Q: The target is ribonuclease P protein component 4 from Saccharolobus islandicus: MRIKNKIKKRIIELIELAYITARKGDLELAREYIKLAEMYSRKGRIKIPLKYKRMFCRKCYTPLITGVTERRRIRSKILIRTCLICNWQRRYVLSRNKGSNKEN

The starting antibody Fv, numbered sequentially along each chain, is: VH: QVQLVQSGAEVKKPGASVKVSCKASGYTFKIAFMHWVRQAPGQGLEWMGRISPEVGSAKYAPRLQDRVTMTRDTSTSTVYMELSSLRSEDTAVYYCARDEYTIDENKEDKLYWGQGTTVTVSS VL: DVVMTQSPLSLPVTLGQPASISCKSSQSLLSSDGINYLNWFQQRPGQSPRRLIYKASNRASGVPDRFSGSGSGTDFTLKISRVEAEDVGVYYCMQDVQLPYTFGQGTRLEIK

Co-folded model of the target and the binder:
Amino acid sequence: MRIKNKIKKRIIELIELAYITARKGDLELAREYIKLAEMYSRKGRIKIPLKYKRMFCRKCYTPLITGVTERRRIRSKILIRTCLICNWQRRYVLSRNKGSNKEN
Amino acid sequence: QVQLVQSGAEVKKPGASVKVSCKASGYTFKIAFMHWVRQAPGQGLEWMGRISPEVGSAKYAPRLQDRVTMTRDTSTSTVYMELSSLRSEDTAVYYCARDEYTIDENKEDKLYWGQGTTVTVSS
Amino acid sequence: DVVMTQSPLSLPVTLGQPASISCKSSQSLLSSDGINYLNWFQQRPGQSPRRLIYKASNRASGVPDRFSGSGSGTDFTLKISRVEAEDVGVYYCMQDVQLPYTFGQGTRLEIK
């Protein structure tokens, strides 16, 4: 339990560091930090919280920075997020029940 | 308190290589970048590159990337900078610097410097 | 590469008087997060560099309040409101918005 909490904290820190690294322009290193976080999650069987899973492209592992590495559009109550590096898209149905995206 | 201790001064001949070490101590579990910066006598500062000690990945200044290699040893908390095919122009003080990441955006990212290592390249 | 140009390169100042150092970058240092990634360093004779200012205008820990940074985009200024004897040294601006990170040429501050 205490070791899993430390590993979970490490995973979150790596994803946040990847975001900062990407904002500074080093997308290659940022992707390496995301891959490392994913590896710790798989080996430790520790789920990455959804908030942090949404911070990077699931195809190319680039941190998603709106207006820089991703574009967001809303069409007919659907949020469309597009990774500008690899053009991968994710669609989210905007739910009235929670007032937020289903994946949020 | 974080301390960075570098290896001692070196005298080299042109064409040789030099490997400078930088050992970090006094820090807790933190994610950081380790930078190398050099300064030729009477000259300004030149960024040489950085390494992520956690990942082992390095990025180099384009001017130097064919001659510089940065590595780390996680068991000793030490990073290394090796510069090959030395020229007289590589005579400089070589600094390591530790840039610590903080999640709290209201706090300063801490930056620590080593004492410097003088490398002299002469025939 | 982002070229960082400082002026003046030599700055003789009378004790107690203000000093101002300009740093211009060849490209904007304003990142997508709204932050200018511009640092100011001081190097006293015989010492390692010391950061004075980060993110264009934030004073680093332990730096006296007579030091201030300002500017945005491509034009930045370091000001010393009242120069003291201990301020002698070389001052560098540095950008860390994109690789490779680059320094200005340095400004040597001397007491007249």

A: All structures and outcomes here are computed predictions, untested by experiment.

Q: What does light D33K do?

A: Light Asp33, in CDR-L1, forms a salt bridge with target Arg23. The mutation ranks worse, so the start remains the template, the design to beat. No reliable pose emerges, but lysine plausibly turns attraction into repulsion.

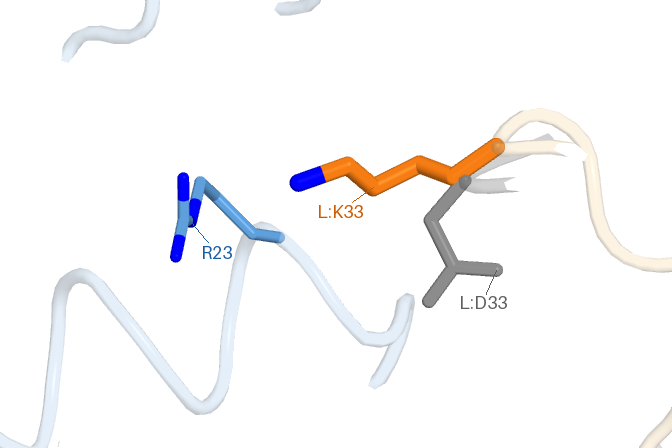
Light D33K near target Arg23, with the old side chain gray, the new one orange and the target blue. Here and below, any dashes link polar atoms that lie close in one sampled model; the discussion ignores those that don't recur across predictions.

Q: How about heavy E54D with I103F?

A: Heavy Glu54 pairs with target Arg10, and heavy Ile103 rests against target Glu13 and Glu16. Together the mutations are expected to hurt and are dropped. The pose is too uncertain to show why.

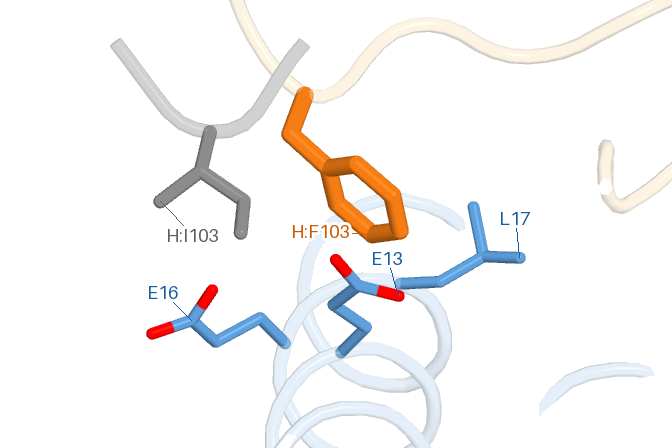
Heavy I103F with target Glu13, Glu16 and Leu17.

Q: And heavy S57H?

A: Heavy Ser57, in CDR-H2, grazes target Leu29 and Glu32. Histidine ranks worse and is discarded, with no dependable pose to explain it.

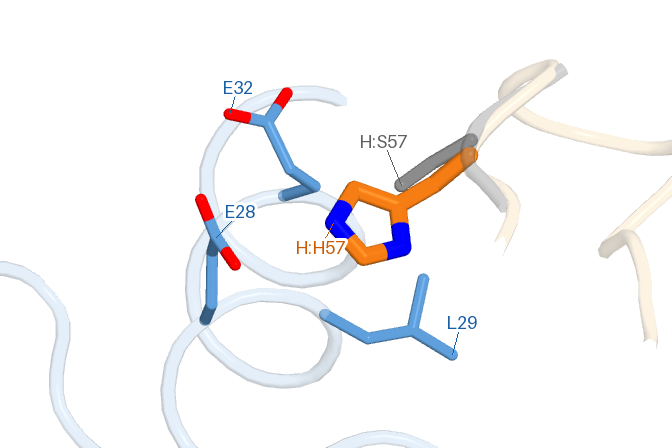
Heavy S57H beside target Glu28, Leu29 and Glu32.

Q: What about heavy S57K with light D33Y?

A: These replace that same serine and the aspartate paired with target Arg23. The design ranks better and becomes the template. Heavy Lys57 bridges to target Glu28 and touches Glu32, while light Tyr33 lies against target Arg23, Ile65 and Val68. Charge matching and broader aromatic contact could each contribute, despite light Ser31 losing its hydrogen bond to the target backbone.

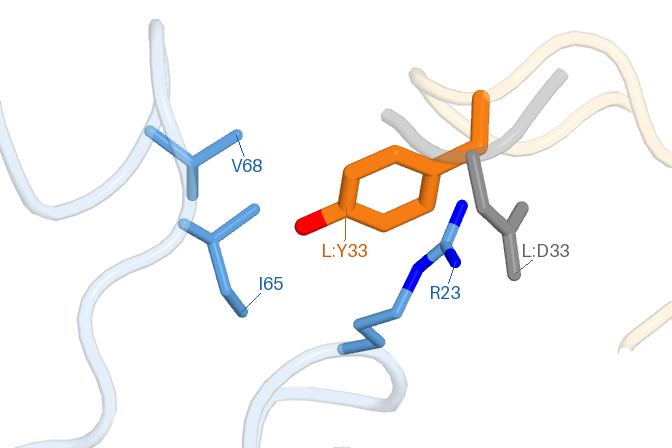
Light D33Y with target Arg23, Ile65 and Val68.

Q: What happens with heavy K30Y, E54D and I103F plus light S31R?

A: Heavy Lys30 touches target Glu13, heavy Glu54 pairs with target Arg10, and heavy Ile103 meets target Glu16 and Met55. Light Ser31 has no stable contact. The set is expected to help, and all four enter the template.

Heavy Tyr30 leans on target Arg10, and heavy Asp54 keeps the salt bridge while adding target Leu14 and Tyr33. Heavy Phe103 adds target Tyr19, and light Arg31 hydrogen-bonds to the backbone of target Lys24. Fuller packing may explain the gain, but E54D and I103F rank worse as a pair in the starting design, so context seems to matter.

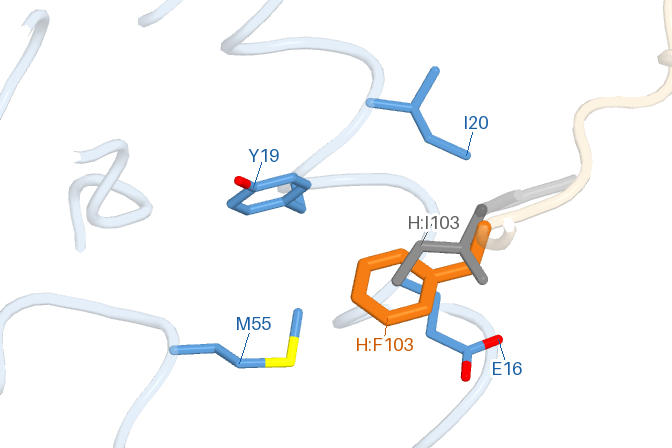
Heavy I103F among target Glu16, Tyr19, Ile20 and Met55.

Q: And light Y33D with D96Y?

A: Light Tyr33 lies against target Arg23 and hydrogen-bonds to its backbone, while light Asp96 pairs with target Lys24. The design ranks far worse, and the template stands. Its pose is unreliable, though losing both the ring contact and the CDR-L3 salt bridge is a likely cause.

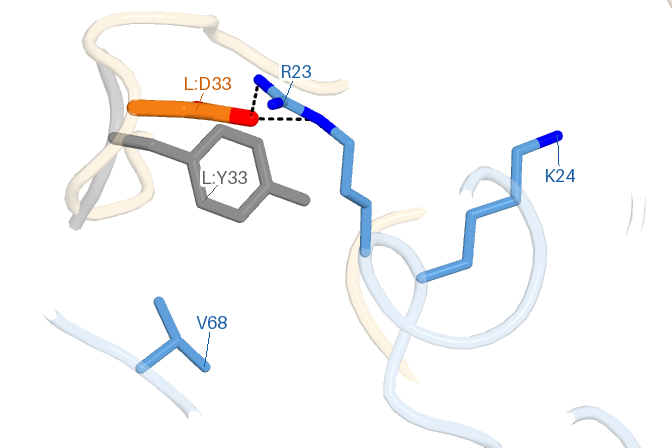
Light Y33D near target Arg23, Lys24 and Val68.

Q: How do heavy R50N and S52F fare?

A: Heavy Arg50 forms a salt bridge with target Asp26, and heavy Ser52 hydrogen-bonds to target Tyr33. The pair is expected to hurt badly and is dropped. No trustworthy pose results. Asparagine lacks the charge and phenylalanine may crowd the serine's space, so either could be responsible.

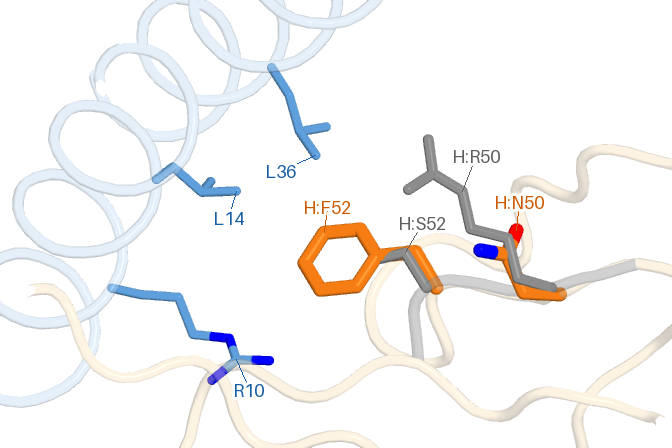
Heavy S52F and R50N with target Arg10, Leu14 and Leu36.

Q: What about heavy I31L?

A: Heavy Ile31, in CDR-H1, touches target Glu13. The design ranks about level and is not adopted. Leucine keeps that contact, as suits a conservative swap. Elsewhere, heavy Tyr27 and Lys59 gain polar contacts while heavy Tyr30 loses target Arg10.

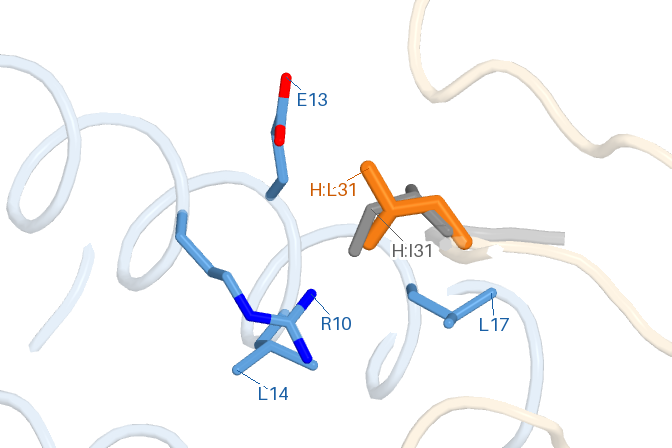
Heavy I31L beside target Arg10, Glu13, Leu14 and Leu17.

Q: And heavy K57S with light R31D?

A: In this template, heavy Lys57 pairs with target Glu32, and light Arg31 bonds to the backbone of target Lys24. The result ranks far worse, so both stay. Heavy Ser57 only brushes the target, and light Asp31 forms a salt bridge with target Arg23. That bridge apparently cannot offset the losses, which include the contact of heavy Phe103 with target Met55.

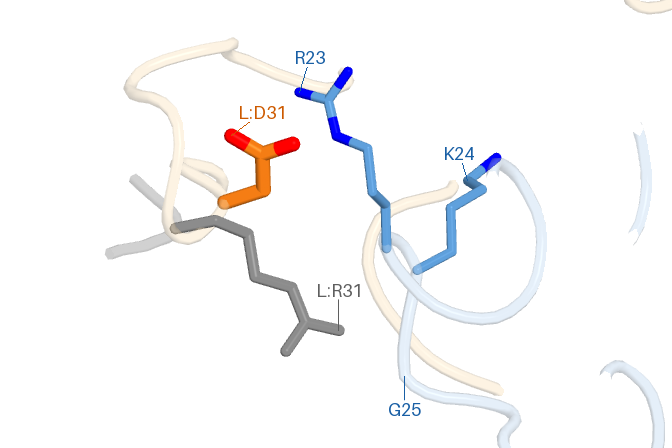
Light R31D with target Arg23, Lys24 and Gly25.

Q: What if heavy I31L comes with F29N?

A: Heavy Ile31 touches target Glu13, while heavy Phe29 has no persistent contact here. This design ranks better and takes over as the template. Heavy Leu31 reaches target Leu17 as well as Glu13, and heavy Asn29 has no stable partner. Since I31L alone is neutral, F29N seems to matter, alone or with leucine, perhaps by letting the loop settle differently.

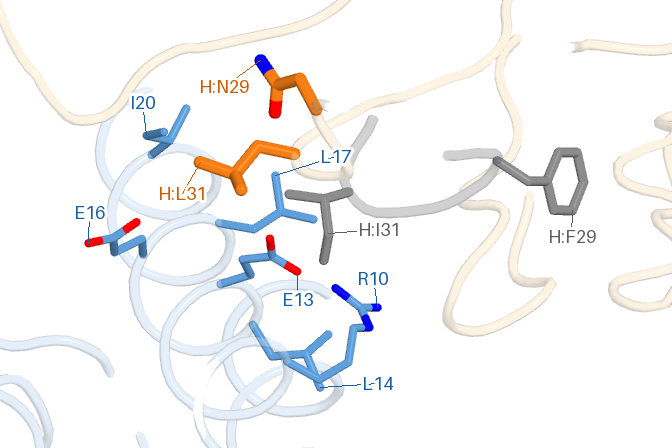
Heavy I31L and F29N near target Arg10, Glu13, Leu14 and Leu17.

Q: How about heavy R50K with light Y33K?

A: Heavy Arg50 pairs with target Asp26, and light Tyr33 holds target Arg23. These mutations are expected to hurt greatly and are left out. The pose is uncertain. Light Lys33 may repel target Arg23, as suspected for D33K, and heavy Lys50 may not reproduce arginine's geometry.

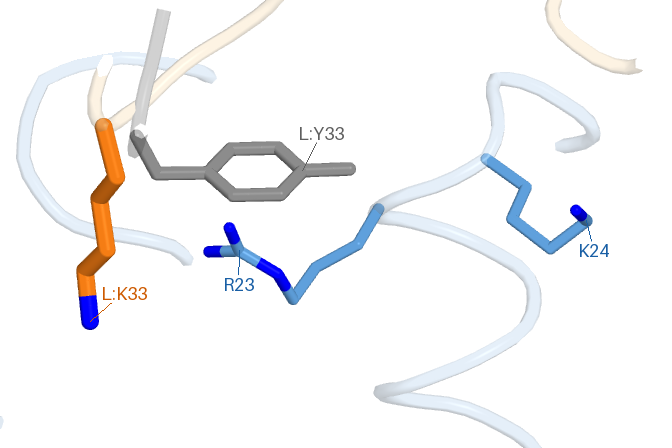
Light Y33K near target Arg23 and Lys24.

Q: What does light Y33G do?

A: It removes the ring that lies against target Arg23. Glycine ranks worse, so tyrosine stays. Light Gly33 makes no lasting contact, and light Arg31 loses its bond to target Lys24. The ring may therefore both supply contact and help position the loop.

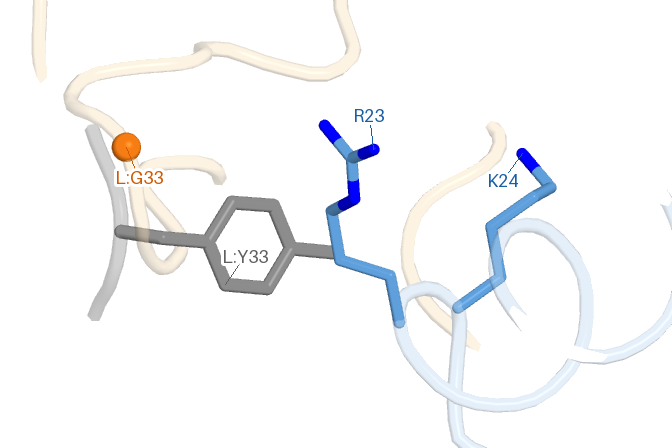
Light Y33G with target Arg23 and Lys24.

Q: And heavy F33M?

A: Heavy Phe33 sits against target Leu29 and Tyr33. Methionine ranks slightly better and joins the template. It only skims those residues, while heavy Tyr101 gains contact with target Leu17. A flexible side chain may let its neighbours fit more closely, though the contacts do not settle this.

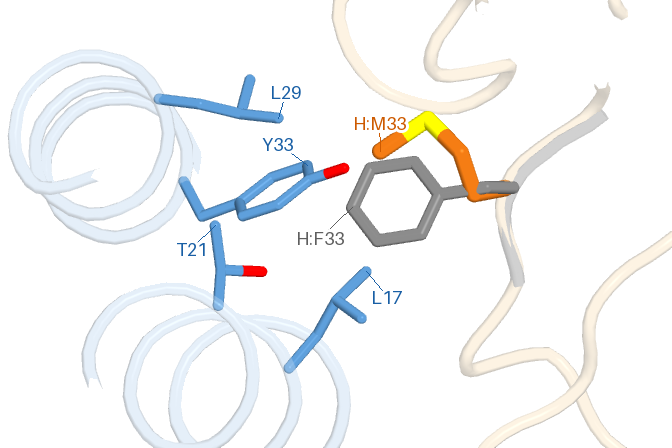
Heavy F33M among target Leu17, Thr21, Leu29 and Tyr33.

Q: What about heavy E105D with light I35W?

A: Heavy Glu105 forms a salt bridge with target Arg23, which light Ile35 grazes. The ranking is essentially unchanged, and the template is kept. Neither new residue holds a contact. A new bridge from heavy Lys59 to target Asp26 may help balance the loss.

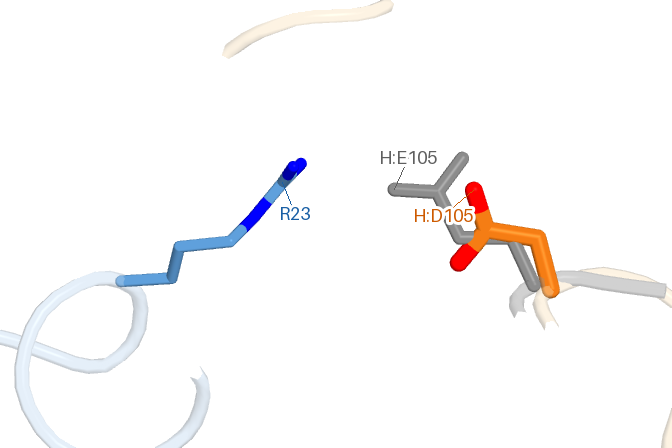
Heavy E105D near target Arg23.

Q: And heavy M33Y with V55I?

A: Heavy Met33 skims target Leu29 and Tyr33, and heavy Val55 rests on target Glu32 and Tyr33. The design ranks worse and is set aside. Yet heavy Tyr33 meets target Leu17 and Leu29 and hydrogen-bonds to Thr21, while heavy Ile55 adds target Leu29 and Leu36. The extra bulk may displace CDR-H3, since heavy Tyr101, Phe103 and Glu105 lose target Leu17, Ile20 and Arg23, respectively.

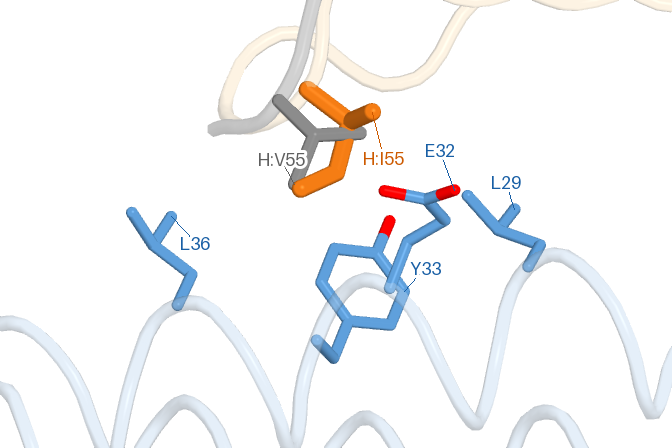
Heavy V55I with target Leu29, Glu32, Tyr33 and Leu36.

Q: Which design is best overall?

A: It carries heavy F29N, K30Y, I31L, F33M, E54D, S57K and I103F with light S31R and D33Y. It ranks far better than the start, and its interface is predicted with confidence: VH: QVQLVQSGAEVKKPGASVKVSCKASGYTNYLAMMHWVRQAPGQGLEWMGRISPDVGKAKYAPRLQDRVTMTRDTSTSTVYMELSSLRSEDTAVYYCARDEYTFDENKEDKLYWGQGTTVTVSS VL: DVVMTQSPLSLPVTLGQPASISCKSSQSLLRSYGINYLNWFQQRPGQSPRRLIYKASNRASGVPDRFSGSGSGTDFTLKISRVEAEDVGVYYCMQDVQLPYTFGQGTRLEIK

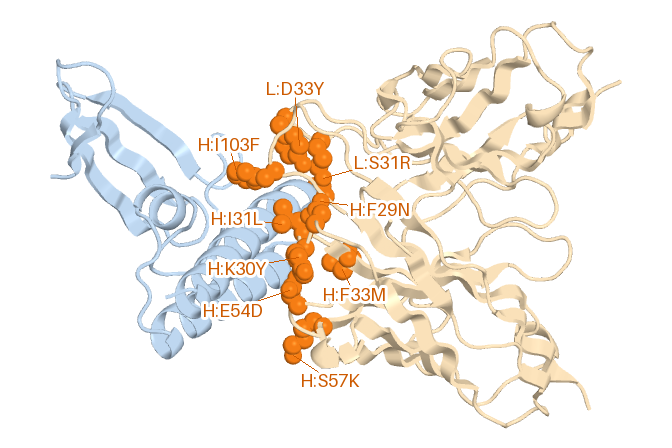
The final complex, with the target pale blue, the binder pale orange and the mutated side chains as orange spheres.

Q: What does this target want from a binder?

A: The predictions favor matched charges around hydrophobic packing. Heavy Asp54, heavy Glu105 and light Asp96 meet target Arg10, Arg23 and Lys24, respectively, though the Glu105 bridge looks dispensable. Heavy Arg50 pairs with target Asp26, and heavy Lys57 lies against target Glu32.

Heavy Leu31 and the aromatic heavy Tyr101 and Phe103 cover the target helix from Glu13 to Ile20, while the small heavy Ser52 and Val55 fit against target Tyr33. On the light chain, the favored Tyr33 and Arg31 hydrogen-bond to the target backbone at Arg23 and Lys24, and light Tyr37 rests on that lysine.

The predictions disfavor lysine or glycine at light 33 and histidine at heavy 57. On the weaker evidence of paired mutations, they also discourage replacing heavy Arg50, light Arg31 or light Asp96, and adding bulk at heavy 33, 52 or 55, where new local contacts can come with losses elsewhere.